# An antibody Fv against a lactose transporter subunit

Our target was subunit IIB of a PTS lactose transporter from Eubacteriales, part of a bacterial system that phosphorylates sugars as it imports them. The binding site combined a largely hydrophobic helix, a neighbouring strand and several loops, one of them acidic.

The target sequence: MKTIMTVCGTGLGSSFVVEMNIRGLLGKWGLSDQYQTIHGAVYEVNENDADYFVVAKDLEDIMRGFPNLVILNSIIDEEELEEKLYKALNGE

The starting Fv: VH: QITLKESGPTLVKPTQTLTLTCTFSGFSVSTIGMEASWIRQPPGKALEWLASISYRDYNINNPSLKSRLTVTKDTSKNQVVLTMTNMDPVDTATYYCARLHNSQPSDDDNEIWGQGTLVTVSS VL: DIQMTQSPSSLSTSVGDRVTITCRASQDVLTVVAWYQQKPGKAPKLLIYAGKFLASGVASRFSGSGSGTDFTFTISSLQPEDVATYFCQQSNDDPITFGQGTKLEIK

In silico complex, binder last:
Amino acid sequence: MKTIMTVCGTGLGSSFVVEMNIRGLLGKWGLSDQYQTIHGAVYEVNENDADYFVVAKDLEDIMRGFPNLVILNSIIDEEELEEKLYKALNGE
Amino acid sequence: QITLKESGPTLVKPTQTLTLTCTFSGFSVSTIGMEASWIRQPPGKALEWLASISYRDYNINNPSLKSRLTVTKDTSKNQVVLTMTNMDPVDTATYYCARLHNSQPSDDDNEIWGQGTLVTVSS
Amino acid sequence: DIQMTQSPSSLSTSVGDRVTITCRASQDVLTVVAWYQQKPGKAPKLLIYAGKFLASGVASRFSGSGSGTDFTFTISSLQPEDVATYFCQQSNDDPITFGQGTKLEIK
């Protein structure tokens, strides 16, 4: 079981929305039993917390060096998320 | 199976410090991704978020109350504790603790609220 | 702080009717809006999260839509057990803020 973590810059923020969209994609791809998701804020995250990290572009510099980092230009762009996450899970 | 329960005094006098404890059952407060929140609701009024604390003990307080609030986590007792100083009659409310949504496997455990405890601030 | 303004503040309608409640945020909150049901003496119950997703165990007659600043909550066919206060919540920005609520009654 691998873990995908979404991260936002503010407390209880938008990382939950992105997490829910990722869970929808995992269901669509038949991967729900292979991956789990969590969310959090940038000030609490550690690179050992997950196997994949999904963040908005404004966190790119802070999150540099995290494993399997996926950068989204728009967290509400579901097509962008689908494309980038698919590539990451398949070894981009 | 997961429950949260608020405990503490139901009556405090103005200027006193309120301490409320939220006890988690069936879920660890140290689980990665865990966020616990305190929310209150004055009688007949809107809900007001007070503070949150993460699995790593990062705490965010509502700016309108920030100097009055302390939130801590006691992992050995599986508890989250709210301390609120200088209580005033306007702070009379039902106080809830909640585990905000997380990625646990059980869908019916996505967001859990305690039953709430009414705290009355009166001389 | 982001203000969440609900409309209407109260609503009285008949079983089987379609109910629509709106929520307007004072700033863009993307889709980070939840809808709650609260009955007297009870804790709030999450119905809709992230603007449109139905929480587990929630009846399919409930739905949500919107993005940005304008959000809509709908009950497709009102049932007697739906008498409650409904409110929206944004969590895009700290502090988390809630709408003032809409009291729903049956005629």

HC and LC mark the binder's heavy and light chains, and residues without a prefix belong to the target. Numbering is sequential along each chain. All structures and outcomes here came from a structural model, so they are plausible predictions that no experiment has checked.

## The helix and the pocket around L12

The starting design was our first reference, the best design so far, from which each mutant was made and against which it was judged. We began with LC T31V, at a threonine that only grazed V17 and I76. Predicted binding hardly moved, and the reference stayed. Valine settled against V17 and HC S106 gained a hydrogen bond to the T37 backbone, but LC K52 lost its salt bridge with E78, perhaps cancelling those gains.

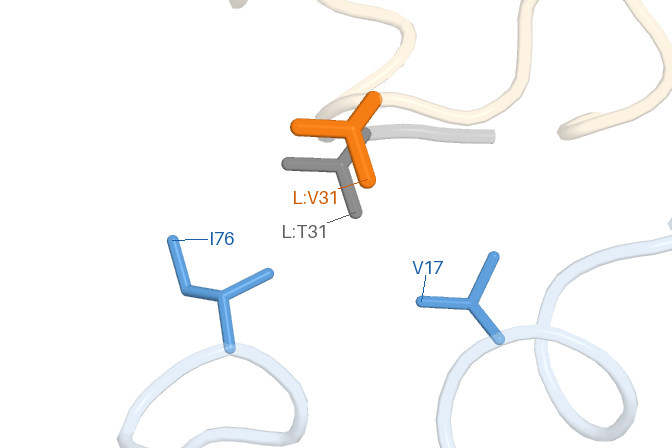
LC T31V, with the old side chain in gray, the new one in orange, and target residues V17 and I76 in blue. Throughout, dashed lines are the polar contacts of just the one model drawn; the description keeps to bonds found in a majority of the models.

Next came HC E35Y, replacing a glutamate that rested on L12. This edit was predicted to strengthen binding, and the mutant became the reference. Tyrosine kept the L12 contact, reached H39 and hydrogen-bonded to E44. A neutral ring probably suited a spot between a leucine and an acid better than another negative charge did.

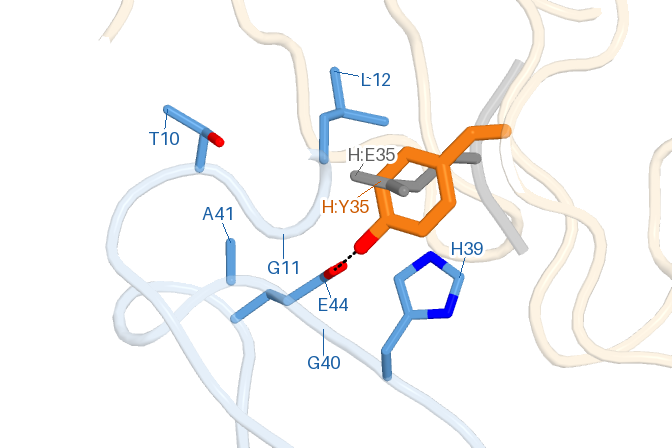
HC E35Y among target residues including L12, H39 and E44.

LC I96V shortened a side chain that just brushed L12. The model predicted weaker binding, so isoleucine stayed. Valine brushed L12 as well, and the contacts did not explain the difference.

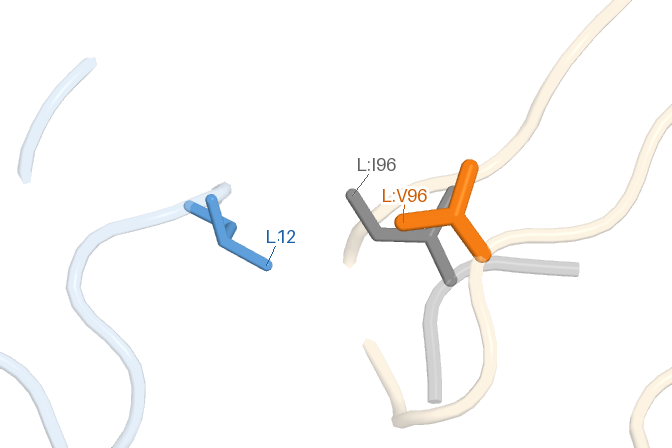
LC I96V beside L12.

## The strand and the helix face

The next mutant combined HC S103N with LC K52H. The serine hydrogen-bonded to E19 and H39, and through its backbone to R23, while lying against I38. The lysine formed a salt bridge with E78. Together the edits were predicted to weaken binding, and neither was kept. Asparagine engaged I38 and H39 but let go of E19 and R23, while histidine found no lasting partner. Either loss could have been responsible.

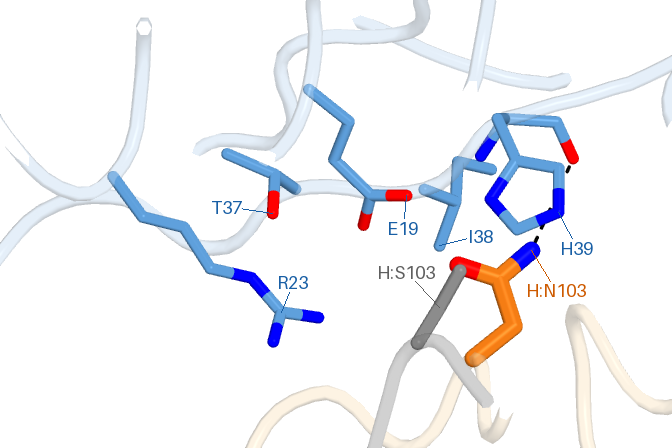
HC S103N with E19, R23, I38 and H39.

LC V32S changed a valine that sat against G13 and V17. Binding was predicted to weaken, and valine remained. Serine only skimmed the helix, so the loss of a snug hydrophobic fit probably outweighed a backbone hydrogen bond regained between LC S91 and G13.

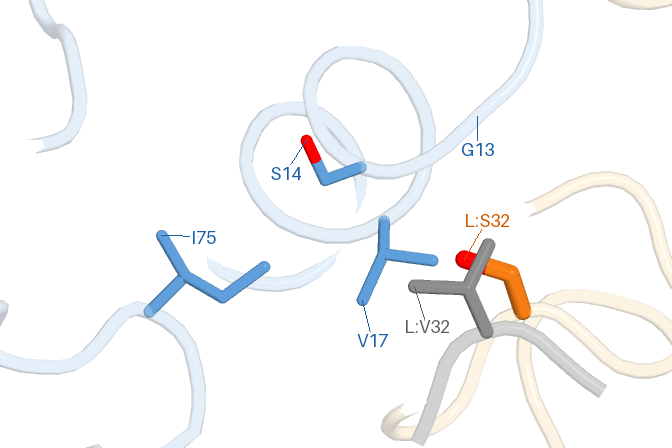
LC V32S facing G13, S14 and V17.

Then we had HC S54G with HC N110F. The serine hydrogen-bonded to E44, while the asparagine had no consistent contact with the target. The pair was predicted to strengthen binding, and both edits entered the reference. Phenylalanine lay against M20. Glycine gave up the serine's bond, but the backbones of HC Y55 and HC R56 now bonded to E44. The gain may have come from covering the methionine, from letting the loop settle around E44, or from both.

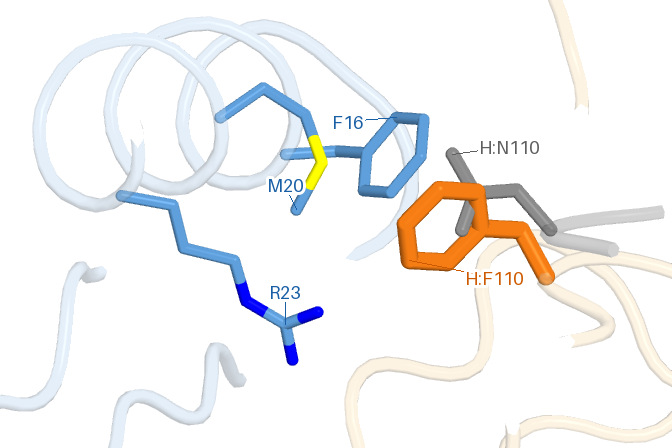
HC N110F near F16, M20 and R23.

## Between L12 and E44

HC Y35G arrived together with LC T31I. By now the tyrosine touched L12 and G40 and hydrogen-bonded to E44 and the A41 backbone, while the threonine still grazed V17 and I76. This mutant was predicted to weaken binding greatly and was dropped. The model could not place the binder reliably, leaving no contacts to interpret, though removing so large a ring may have hollowed out the interface.

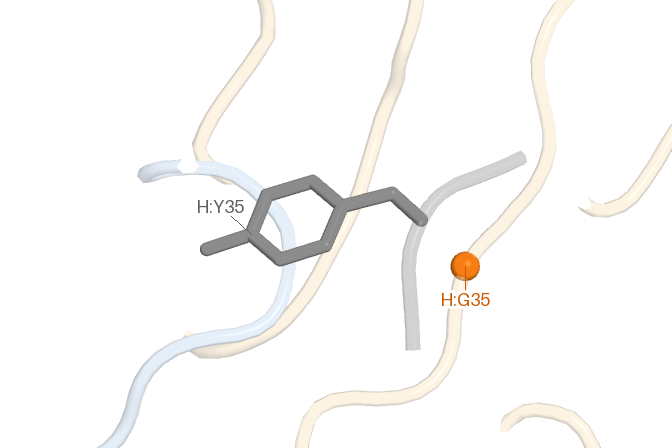
HC Y35G, with the old binder laid onto the new pose and no target residue close enough to draw.

The following mutant changed the same two residues, this time as HC Y35R and LC T31I. Predicted binding was essentially unchanged, so the reference stood. Arginine touched L12 without the tyrosine's hydrogen bonds, and isoleucine met V17 as LC V32 lost it. Since both mutants carried LC T31I, glycine was the likely cause of the earlier collapse. HC position 35 seemed to need a large side chain that covered L12 without bringing negative charge near E44.

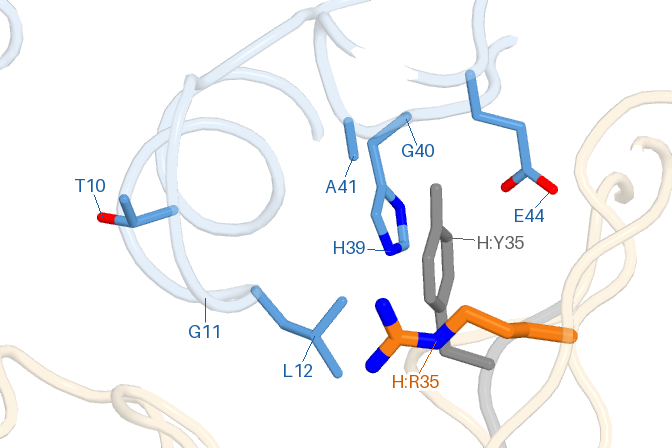
HC Y35R among target residues including L12, A41 and E44.

## The acidic loop and the adjoining strand

HC R56N replaced a busy arginine, which lay against E44, hydrogen-bonded to it and formed a salt bridge with D49. The edit was predicted to weaken binding and was set aside. Asparagine preserved the E44 contacts but lost D49, and neighbouring HC D57 lost its backbone bond to E44. The missing charge pair was a likely cost.

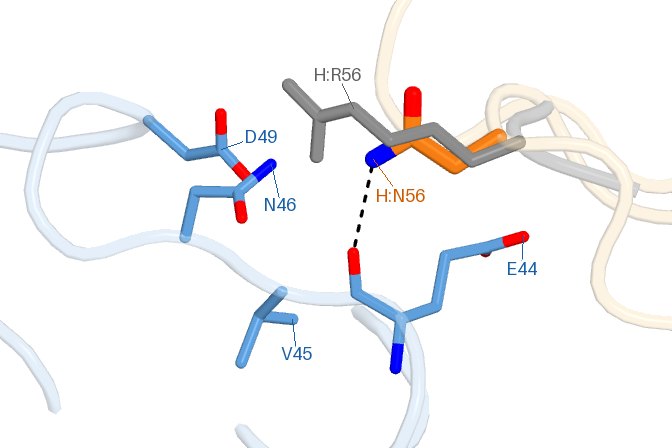
HC R56N beside E44, V45, N46 and D49.

Next door, HC D57H altered a residue that bonded to E44 only through its backbone. It made little difference to predicted binding, and aspartate stayed. Histidine made the same bond, which probably explained the tolerance. Added contacts from HC Y58 to L12 and LC S91 to G13 brought no clear benefit.

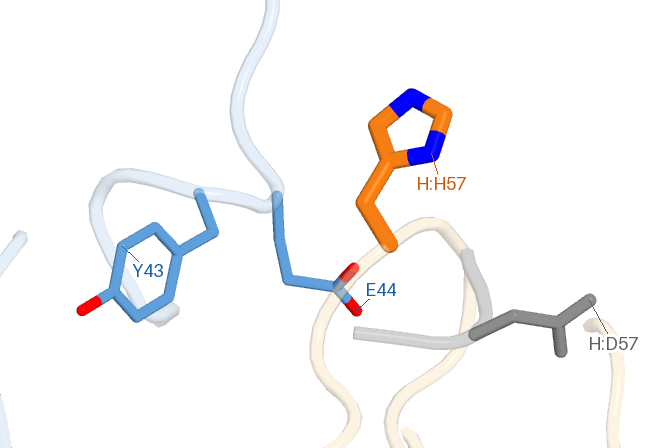
HC D57H near Y43 and E44.

Over at the strand, HC G33L was paired with HC S103G. The glycine lightly touched H39, and the serine bonded to E19, H39 and R23. Weaker binding was predicted, and the reference held. Leucine reached I38, but the new glycine made none of the serine's bonds, and HC Y35 lost its bond to E44. Several new hydrophobic contacts apparently failed to repay those polar losses, though neither edit could be blamed alone.

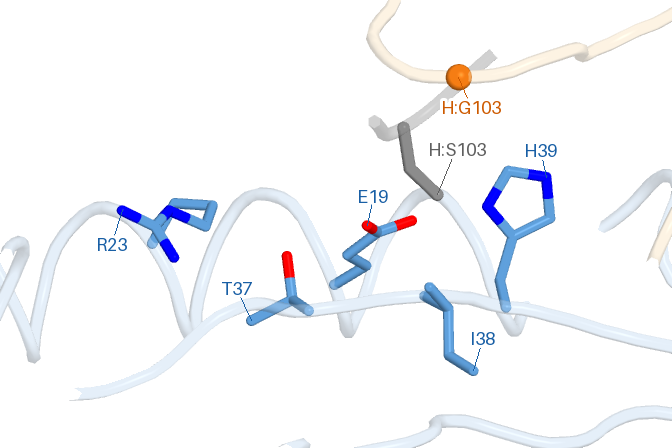
HC S103G with E19, R23 and H39.

Another mutant joined HC Y55R to LC F53M. The tyrosine leaned on E44 and bonded to it through its backbone, while the phenylalanine brushed M20 and N21. These edits were predicted to weaken binding and were not carried forward. Arginine gained a salt bridge with D49 but no longer leaned on E44, and HC R56 and HC D57 lost their backbone bonds to that glutamate. Methionine made no stable contact. The extra charge pair may have come at the expense of the loop's fit.

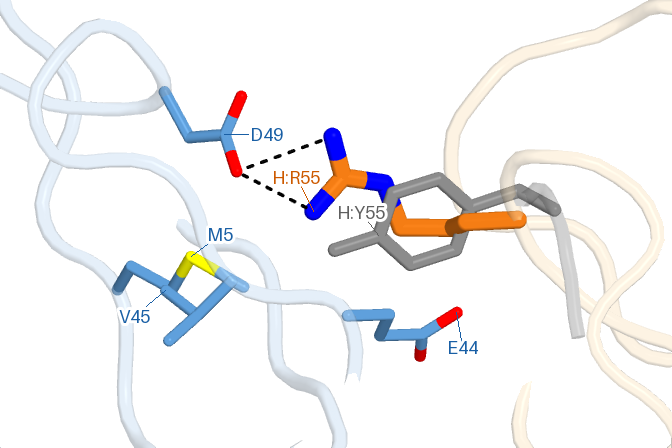
HC Y55R with M5, E44, V45 and D49.

HC R56K brought us back to the arginine that held E44 and D49. Lysine was predicted to weaken binding, so arginine remained. The salt bridge survived, but the hydrogen bond to the E44 backbone did not. Asparagine had kept that bond and lost the bridge, suggesting that arginine's long side chain and broad guanidinium group mattered because they allowed both.

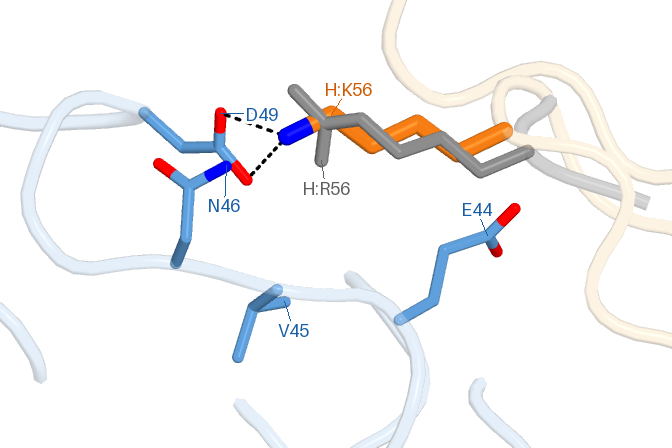
HC R56K beside E44, V45, N46 and D49.

HC G33I with HC S103H revisited the glycine near H39 and the serine bonded to E19, H39 and R23. The prediction was a severe weakening of binding, and both edits were discarded. No trustworthy arrangement of the complex emerged. Crowding by two larger side chains was one possibility, and loss of the serine's bonds another, but neither position was ever edited alone.

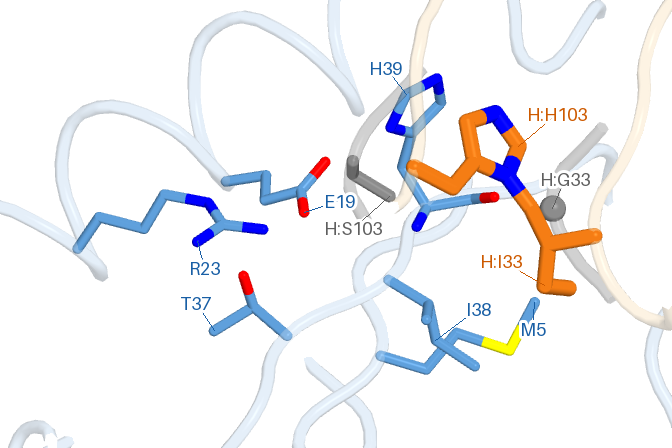
HC S103H and HC G33I with target residues including E19, R23, I38 and H39.

## Along the helix and its flanking loops

LC F53Y added a hydroxyl to the ring that brushed M20 and N21. Predicted binding stayed about level, and the reference kept phenylalanine. Tyrosine sat more firmly on M20 and hydrogen-bonded to N21, but that bond may have done little more than replace one with water.

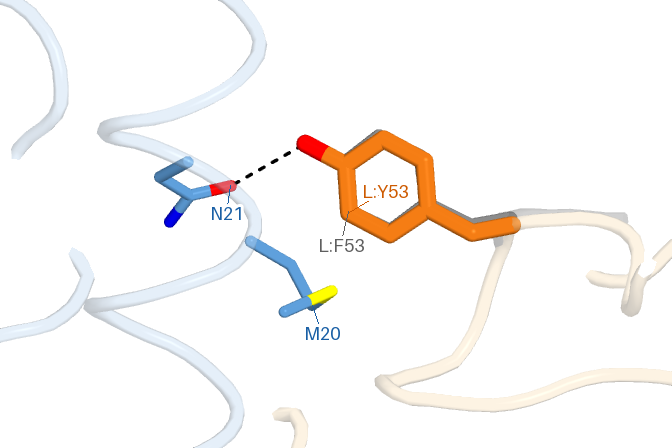
LC F53Y beside M20 and N21.

LC N92W replaced an asparagine in only faint contact with S14. It was predicted to strengthen binding, and this mutant became the reference. Tryptophan spanned S14 and I75. Around it, LC S91 formed a backbone bond with G13, and LC D93 and LC D94 bonded to T10, although HC D57 lost its bond to E44. The broad ring probably covered hydrophobic surface while steadying its own loop against the target.

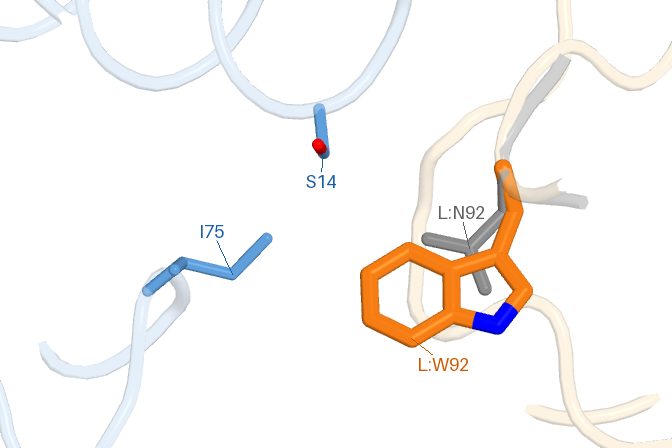
LC N92W with S14 and I75.

HC N102L changed an asparagine that lightly touched F16. Binding was predicted to weaken sharply, and the edit was rejected. The leucine's backbone bonded to H39 and HC D57 regained its bond to E44, but LC V32 lost S14 and LC D94 lost its bonds to T10. Such distant changes suggested that the whole binder had shifted, though the local contacts did not show why.

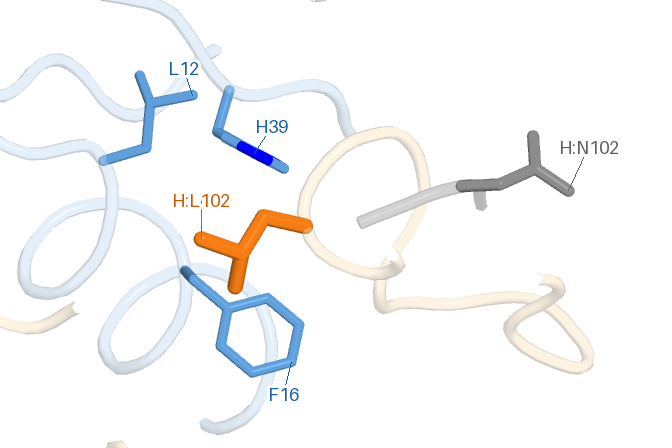
HC N102L near L12, F16 and H39, with the old binder laid onto the new pose.

## The whole interface

The best design carried HC E35Y, HC S54G, HC N110F and LC N92W. It was predicted to bind far more strongly than the start, with moderate confidence in the modelled interface.

Its sequence: VH: QITLKESGPTLVKPTQTLTLTCTFSGFSVSTIGMYASWIRQPPGKALEWLASIGYRDYNINNPSLKSRLTVTKDTSKNQVVLTMTNMDPVDTATYYCARLHNSQPSDDDFEIWGQGTLVTVSS VL: DIQMTQSPSSLSTSVGDRVTITCRASQDVLTVVAWYQQKPGKAPKLLIYAGKFLASGVASRFSGSGSGTDFTFTISSLQPEDVATYFCQQSWDDPITFGQGTKLEIK

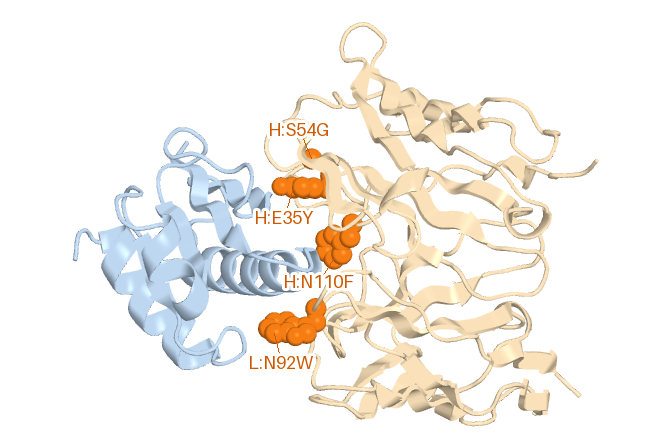
The final complex, with the target in pale blue, the binder in pale orange, and side chains that differ from the start as orange spheres.

So what did this target want from a binder? Along the helix, the predictions favored hydrophobic cover: LC V32 against G13 and V17, and LC W92 across S14 and I75. HC F110 joined LC Y49 over F16 and M20, although its benefit was never separated from that of HC G54. Between L12 and E44, they favored a large, non-acidic residue at HC position 35, where tyrosine served and arginine appeared tolerable.

At the acidic loop, they favored backbone hydrogen bonds to E44, with HC Y55 alongside and HC R56 holding both E44 and D49. Positive charge alone was not enough. Near the strand, they favored keeping HC N102 and, on the evidence of paired edits only, a small HC G33 and a hydrogen-bonding HC S103 facing E19.

The changes to avoid were trimming the side chains over L12 and V17, replacing HC R56, and probably adding bulk beside the strand. Extra contacts at LC positions 31 and 53 did little for predicted binding.